# Substitutions in a minibinder against an Acinetobacter DUF4054 protein

A phenylalanine, the middle one of three in a row on a helix, marked the binding site on the DUF4054 domain-containing protein of Acinetobacter qingfengensis. A 66-residue minibinder lay across it. All structures here were computed, and every effect came from comparing predicted interfaces, not from measurement.

Target: MSVNFTNKPNYFFFAQALINFLQGKIQSGVITDSRHSFALATIYETFGQDLAASTANLDGILNIADNYYAGDDPQQKLIEQYRINAESNQIEFIFNEATVNAIKYGAELHAPDPTLYE

Starting binder: SNMSSREQEIEERKRQLREEMASLQRAMKAYFEKYGPADSKQGKKMKKIGMTMYNIYAKELKELEQ

Modelled complex:
């Protein structure tokens, strides 16, 4: 009988780095509405020099990052949708406007809890 | 000597865990070198999640080594 092994990549760490980046862009006024695009290179830079791109999966990181929410409502997420265009090396985010506004006024973002992934 | 299939799976998982833990430590070091000390509000969040992930891996590794 096989033992179930936990397979939890470092995506939680990189998701927090991405969220910190997006929160900073909202609070500095670079992100002003519900849509914003970035070059993929800009996104990868937020992960730091030792990203080990061969072991990182941007989709996996985004699947965690899109569960971040503001306030008491887990459905009040920051990222409503994202679209990666590998040919143009761009990512477009579609944000929840209420959450963007809440962050501008200092609301905290809540991360998914990695200890619940067993 | 020949290891069972179960023992081979355990040894492979131990190797993966050690590799993930080392990769996480490198990622944390690189992040804080780029964005400054862990004492900021955002740095504290990064330190918390990094240590949480490290401790999850370390717990599983310890269990497999018993």
């Amino acid at each position: 009988m096989s033992v179930n092994f936990t397979n939890k990549p470092n995506y939680f760490f990189f998701a927090q780095a991405l969220i910190n980046f997006l929160q900073g862009k909202i609070q500095s006024g670079v992100i002003t509405d519900s849509r914003h695009s970035f070059a993929l290179a800009t996104i990868y830079e937020t992960f730091g020099q030792d990203l080990a791109a061969s072991t990182a999966n941007l989709d996996g990181i985004l699947n965690i990052a899109d569960n971040y929410y503001a306030g008491d409502d887990p459905q009040q997420k920051l990222i409503e949708q994202y679209r990666i265009n590998a040919e143009s090396n761009q990512i477009e985010f579609i944000f929840n406007e209420a959450t963007v506004n809440a962050i501008k006024y200092g609301a905290e973002l809540h991360a998914p809890d990695p200890t619940l992934y067993e | 000597s020949n290891m069972s299939s179960r023992e081979q799976e355990i040894e492979e998982r131990k190797r993966q865990l050690r590799e993930e833990m080392a990769s996480l430590q490198r990622a944390m070091k690189a992040y804080f070198e780029k964005y400054g000390p862990a004492d900021s509000k955002q740095g504290k969040k990064m330190k918390k999640i990094g240590m949480t992930m490290y401790n999850i891996y370390a717990k599983e590794l310890k269990e497999l080594e018993q």

The starting binder approached target Phe13 with Leu24, Ala27, Met28 and Tyr31 from helix 1, and Met46 and Ile49 from helix 2. Each round made substitutions in the binder ranked best so far, the incumbent.

## Round 1: p.Arg26His/p.Lys45Asn/p.Ile56Glu

This variant was predicted to bind far worse than the start. The binder's Arg26 and Lys45 had formed salt bridges with target Asp50 and Glu108; His26 merely rested against Asp50, and Asn45 had no steady partner. Binder Glu56 also lost isoleucine's packing on target Pro114 and Thr115. Any of these losses could have contributed.

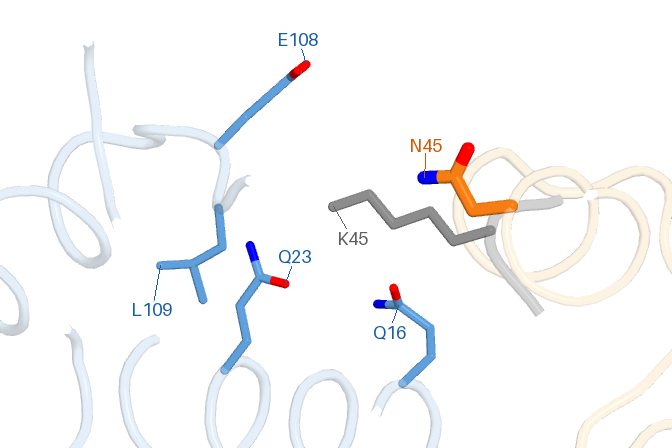
p.Lys45Asn near target Gln16 and Glu108, with the old side chain gray, the new one orange and target residues blue. Only one of the repeated predictions is pictured each time, with dashes for its possible hydrogen bonds; the description keeps to bonds found in a majority of the models.

## Round 2: p.Gln42Tyr/p.Gly50Val/p.Ile56Val

The calculation strongly disfavored these helix 2 substitutions. No reliable binding arrangement emerged, so new contacts could not be read. Binder Gly50 had grazed target Phe13, and valine may have crowded that spot, but it was not tested alone.

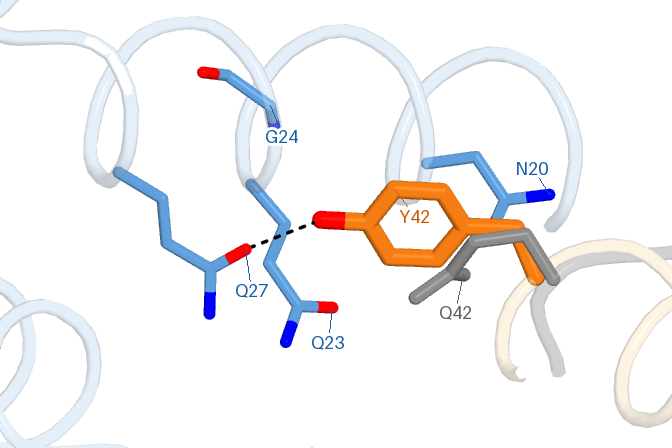
p.Gln42Tyr beside target Asn20 and Gln23.

## Round 3: p.Ile49Ala

Alanine here was expected to hurt. In helix 2, the binder's Ile49 had packed against target Phe12, Phe13, Gln16 and Pro114, whereas alanine reached only Phe12 and Gln16. Binder Met53 and Ile56 also left Pro114, suggesting a loosened hydrophobic patch.

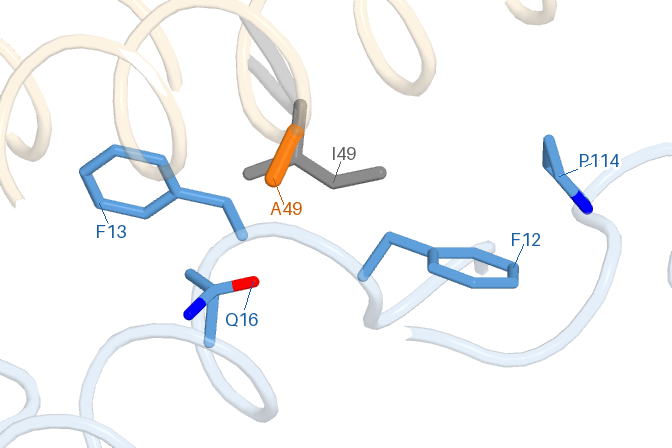
p.Ile49Ala among target Phe12, Phe13, Gln16 and Pro114.

## Round 4: p.Ala27Pro

The proline variant ranked far worse, and its placement on the target was uncertain. Binder Ala27 had sat against target Phe13 and Phe14. Proline lacks the amide hydrogen needed within a helix and probably distorted helix 1 there.

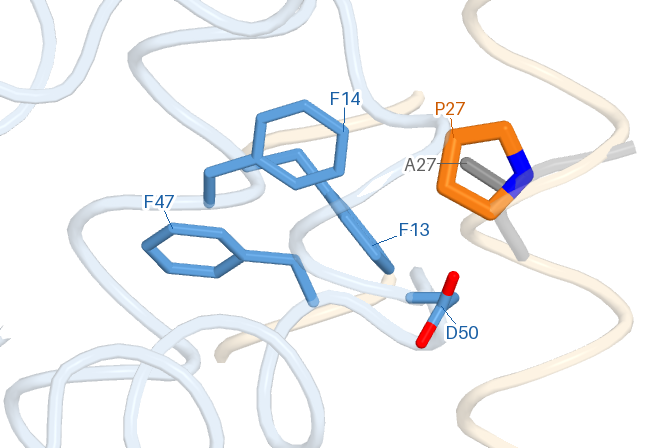
p.Ala27Pro facing target Phe13 and Phe14.

## Round 5: p.Met53Asp

With aspartate, the design was predicted to bind better and became the incumbent. Binder Met53, in helix 2, had packed on target Lys8, Phe12 and Pro114. Asp53 lay against target Asn10 and Phe12 and hydrogen-bonded to the backbone of Phe12 and Phe13. The first turn of a helix exposes amide groups, so the carboxylate plausibly capped it. The binder also shifted, bringing its Glu20 to target Tyr11.

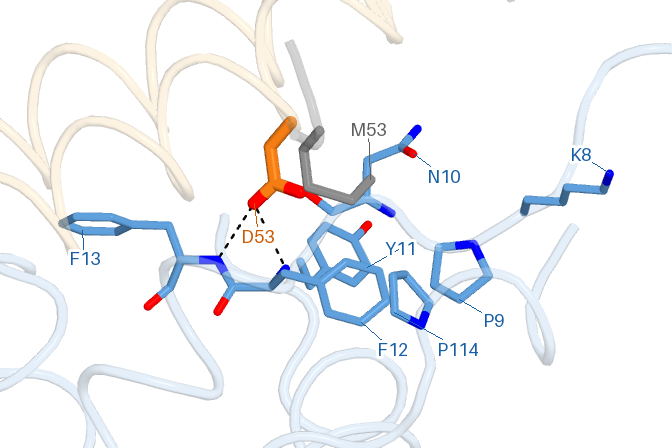
p.Met53Asp beside target Asn10, Phe12 and Phe13.

## Round 6: p.Glu20Asp/p.Ala27Asn/p.Tyr35His/p.Ile49Ala

These substitutions ranked better and were all carried forward. In helix 1, binder Asp20 traded target Tyr11 for packing on Pro9 and a backbone hydrogen bond with Asn10. Binder Asn27 added a hydrogen bond to target Asn10 while staying against Phe13 and Phe14. Binder His35 bonded to the backbone of target Thr46, where tyrosine had lost steady contact.

Binder Ala49 retained only target Gln16. Having been disfavored alone, it was perhaps offset by the new polar contacts or tolerated in the shifted pose.

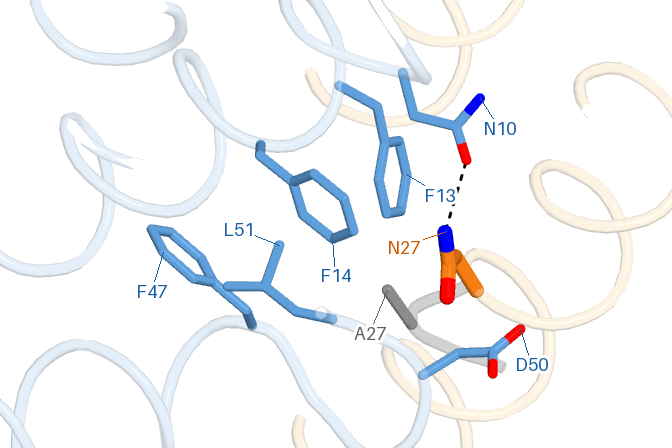
p.Ala27Asn near target Asn10, Phe13 and Phe14.

## Round 7: p.Ile10Glu/p.Arg13Ile/p.Asn27Ser/p.Met28Phe

This helix 1 variant was expected to be a weaker binder. Its Glu10 and Ile13 no longer touched target Phe5, and arginine's bond to the target Thr6 backbone disappeared. The shorter binder Ser27 lost the hydrogen bond to target Asn10, while binder Phe28 packed on target Phe13 as methionine had. The lost contacts were plausible causes, though none was isolated.

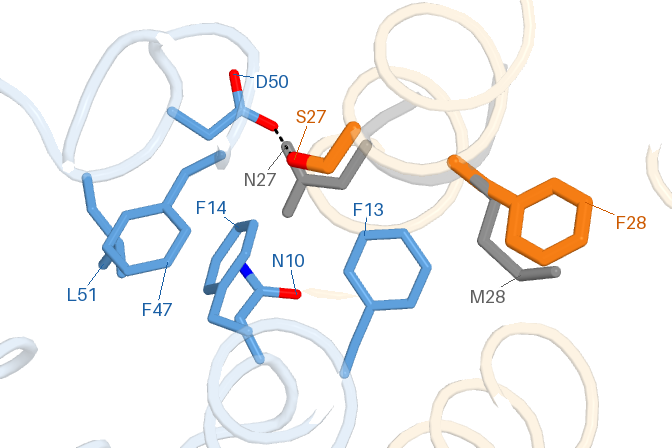
p.Asn27Ser/p.Met28Phe near target Asn10, Phe13 and Phe14.

## Round 8: p.Ala22Glu

Glutamate left the ranking about the same and was not kept. Neither side chain at this helix 1 position held a steady contact with the target.

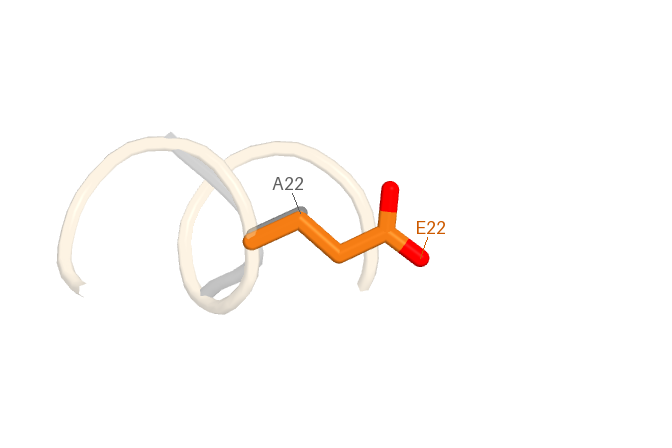
p.Ala22Glu, with no target residue close enough to be drawn.

## Round 9: p.Asp53Gln

The calculation disfavored glutamine. Binder Gln53 still bonded to the target backbone, but at Asn10, Tyr11 and Phe12 instead of Tyr11, Phe12 and Phe13. The binder's Asp20 and Asn27 lost their bonds to target Asn10. The longer, neutral side chain apparently fitted this network less well.

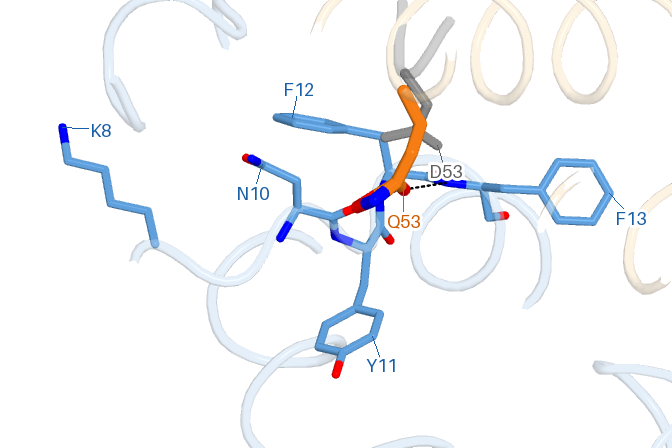
p.Asp53Gln alongside target Asn10, Tyr11, Phe12 and Phe13.

## Round 10: p.Tyr31His/p.Ala49Val/p.Tyr57Thr

Predicted binding was far worse with this combination. Binder Val49 regained target Phe12 and Phe13, but binder His31 lost tyrosine's contact with target Ala17. The binder's Tyr57 had hydrogen-bonded to target Asn10 and the Lys8 backbone, and threonine reached neither. Shortening the tyrosines may have outweighed the added packing.

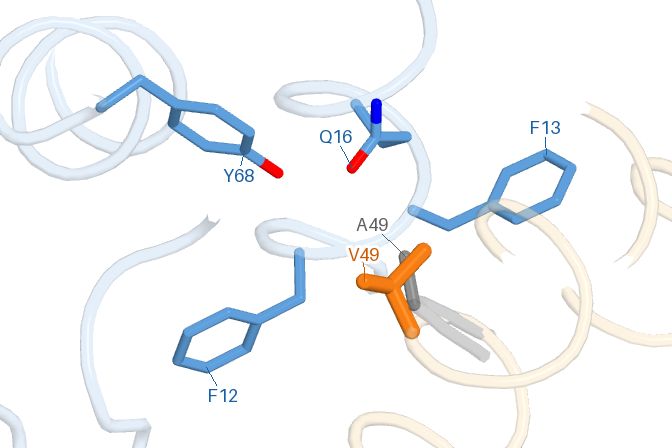
p.Ala49Val near target Phe12, Phe13 and Gln16.

## Round 11: p.Gln42Leu

The leucine variant ranked about level with the incumbent, which stayed. Binder Leu42, in helix 2, packed on target Asn20 as glutamine had, suggesting that this contact needed no side-chain amide.

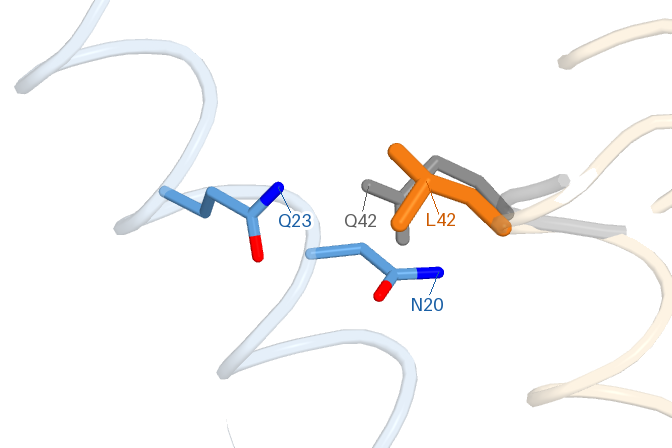
p.Gln42Leu next to target Asn20 and Gln23.

## Round 12: p.Asp53Tyr

Tyrosine was expected to hurt greatly. Binder Tyr53 gave up aspartate's bonds to the start of the target helix, instead packing on target Pro9 and Phe12 and bonding to the Pro114 backbone. The pose moved, and binder Arg13 left target Phe5 and Thr6. The ring was probably too bulky for aspartate's niche.

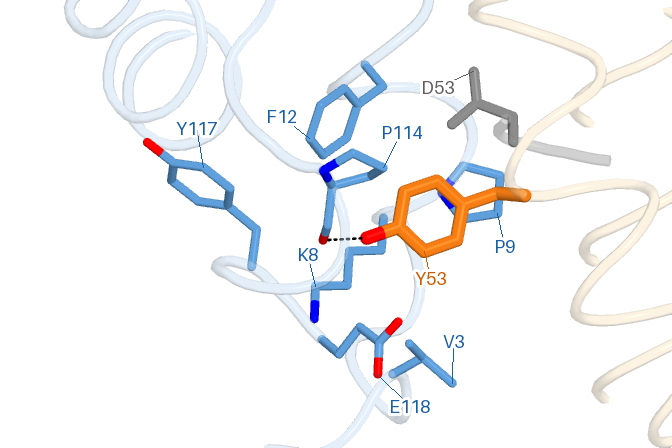
p.Asp53Tyr among target Pro9, Phe12 and Pro114.

## Round 13: p.Gln42Asn

Asparagine made no appreciable difference to the prediction and was not adopted. Despite its shorter reach, binder Asn42 kept the packing on target Asn20.

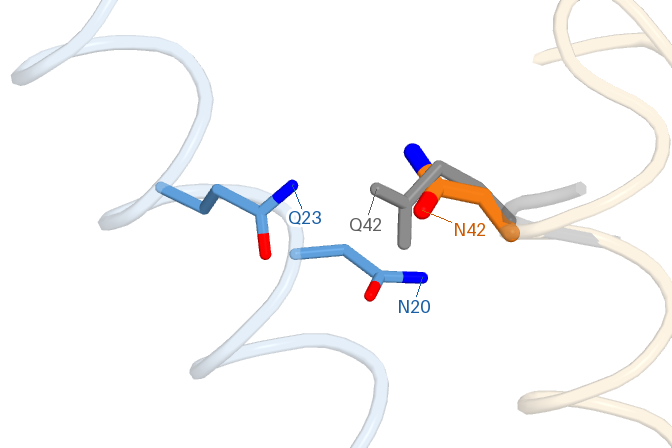
p.Gln42Asn next to target Asn20 and Gln23.

## Round 14: p.Arg13His/p.Arg26Leu/p.Lys34His

Favored by the calculation, this helix 1 variant became the incumbent. Binder His34 preserved lysine's hydrogen bond to the target Glu45 backbone and added packing on Glu45 and Gly48. Binder His13 stayed on target Phe5 but lost the Thr6 bond, and binder Leu26 gave up what had become a glancing contact with target Asp50. The new histidine packing was a plausible, unseparated source of the gain.

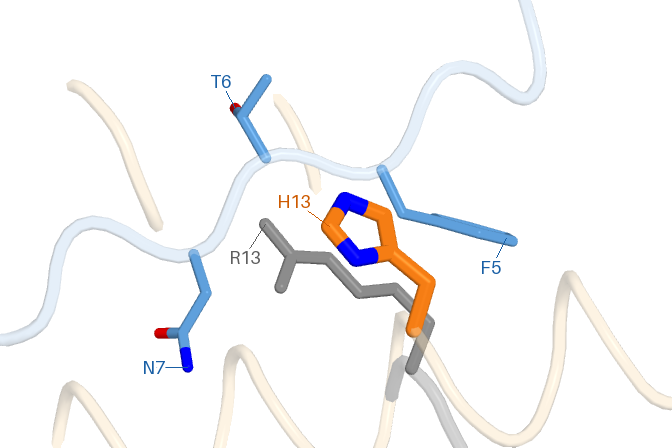
p.Arg13His beside target Phe5 and Thr6.

## Round 15: p.His13Arg/p.Gln16Glu/p.Asp53Met

This set was predicted to bind about as well as the incumbent and was not kept. The binder's Arg13 left target Phe5 and only brushed Glu118, while its Glu16 lost a faint contact with target Asn7. Binder Met53 packed on target Phe12 without aspartate's backbone bonds. In the shifted pose, binder Asp20 gained a salt bridge to target Lys8, which may have compensated. Aspartate at 53 thus appeared dispensable in this combination.

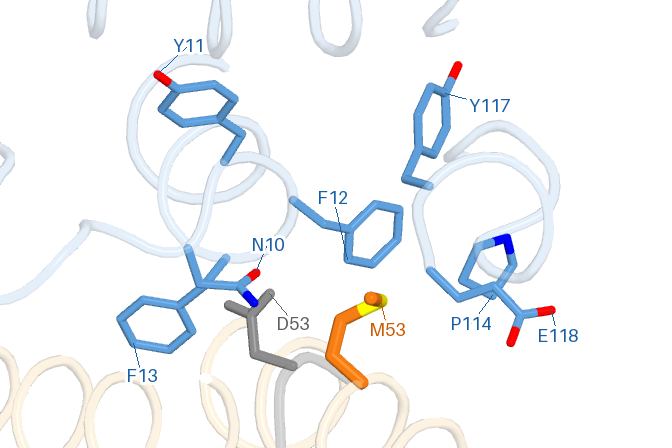
p.Asp53Met near target Asn10, Phe12 and Phe13.

## Round 16: p.Asp20Glu/p.Met46Arg/p.Ile56Leu

The variant ranked far worse and yielded no trustworthy complex. Previously, binder Asp20 had met target Pro9 and Asn10, binder Met46 had covered target Phe13, Gln16 and Ala17, and binder Ile56 had touched target Phe12. Arginine's charge may have been unwelcome on that largely nonpolar patch, though the other substitutions could have contributed.

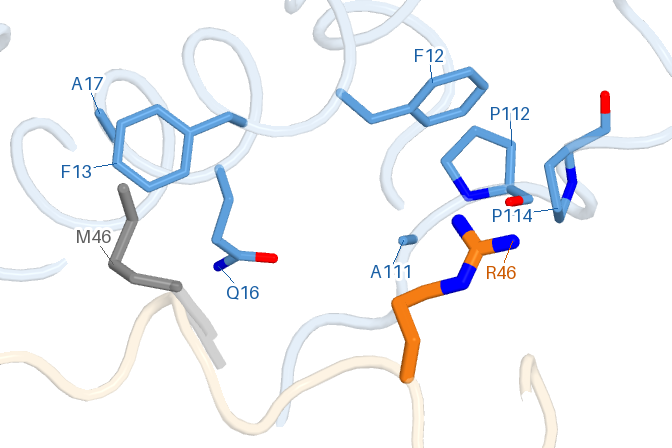
p.Met46Arg near target Phe13, Gln16 and Ala17, with the variant laid onto the earlier design's pose.

## The resulting design

The best design was the round 14 variant, which ranked far better than the start and had a confidently predicted interface. It carried p.Arg13His/p.Glu20Asp/p.Arg26Leu/p.Ala27Asn/p.Lys34His/p.Tyr35His/p.Ile49Ala/p.Met53Asp.

Final binder: SNMSSREQEIEEHKRQLREDMASLQLNMKAYFEHHGPADSKQGKKMKKAGMTDYNIYAKELKELEQ

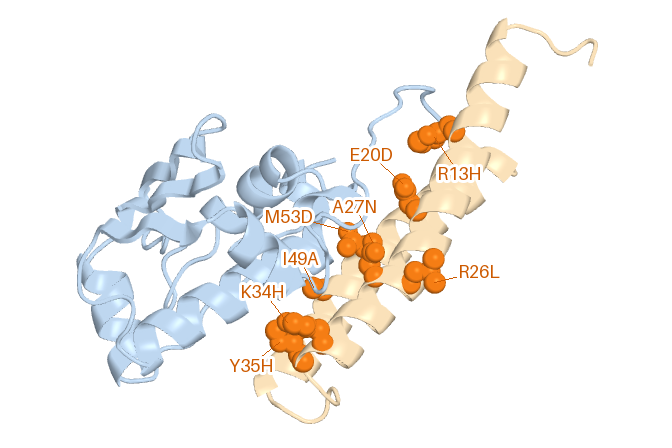
The final complex, with the target pale blue, the binder pale orange and side chains that differ from the start as orange spheres.

## What the target wanted

The predictions favored nonpolar cover for target Phe13, supplied by the binder's Leu24, Met28, Tyr31 and Met46, with hydrogen bonds around it. At binder position 53, a short carboxylate facing the backbone of target Phe12 and Phe13 outranked methionine, glutamine and tyrosine in single substitutions. The binder's Asp20, Asn27 and Tyr57 gathered at target Asn10, its His34 and His35 bonded to the backbone of target Glu45 and Thr46, and its Lys45 paired with target Glu108. These other positions were supported by contacts or combined substitutions only.

Binder positions 22 and 42 tolerated the single changes tried. The calculation disfavored proline at 27, tyrosine or glutamine at 53, and alanine at 49 in the starting pose. Combinations that put valine at 50 or arginine at 46, shortened Tyr31 and Tyr57, or removed the starting salt bridges also ranked far worse, without identifying a single cause.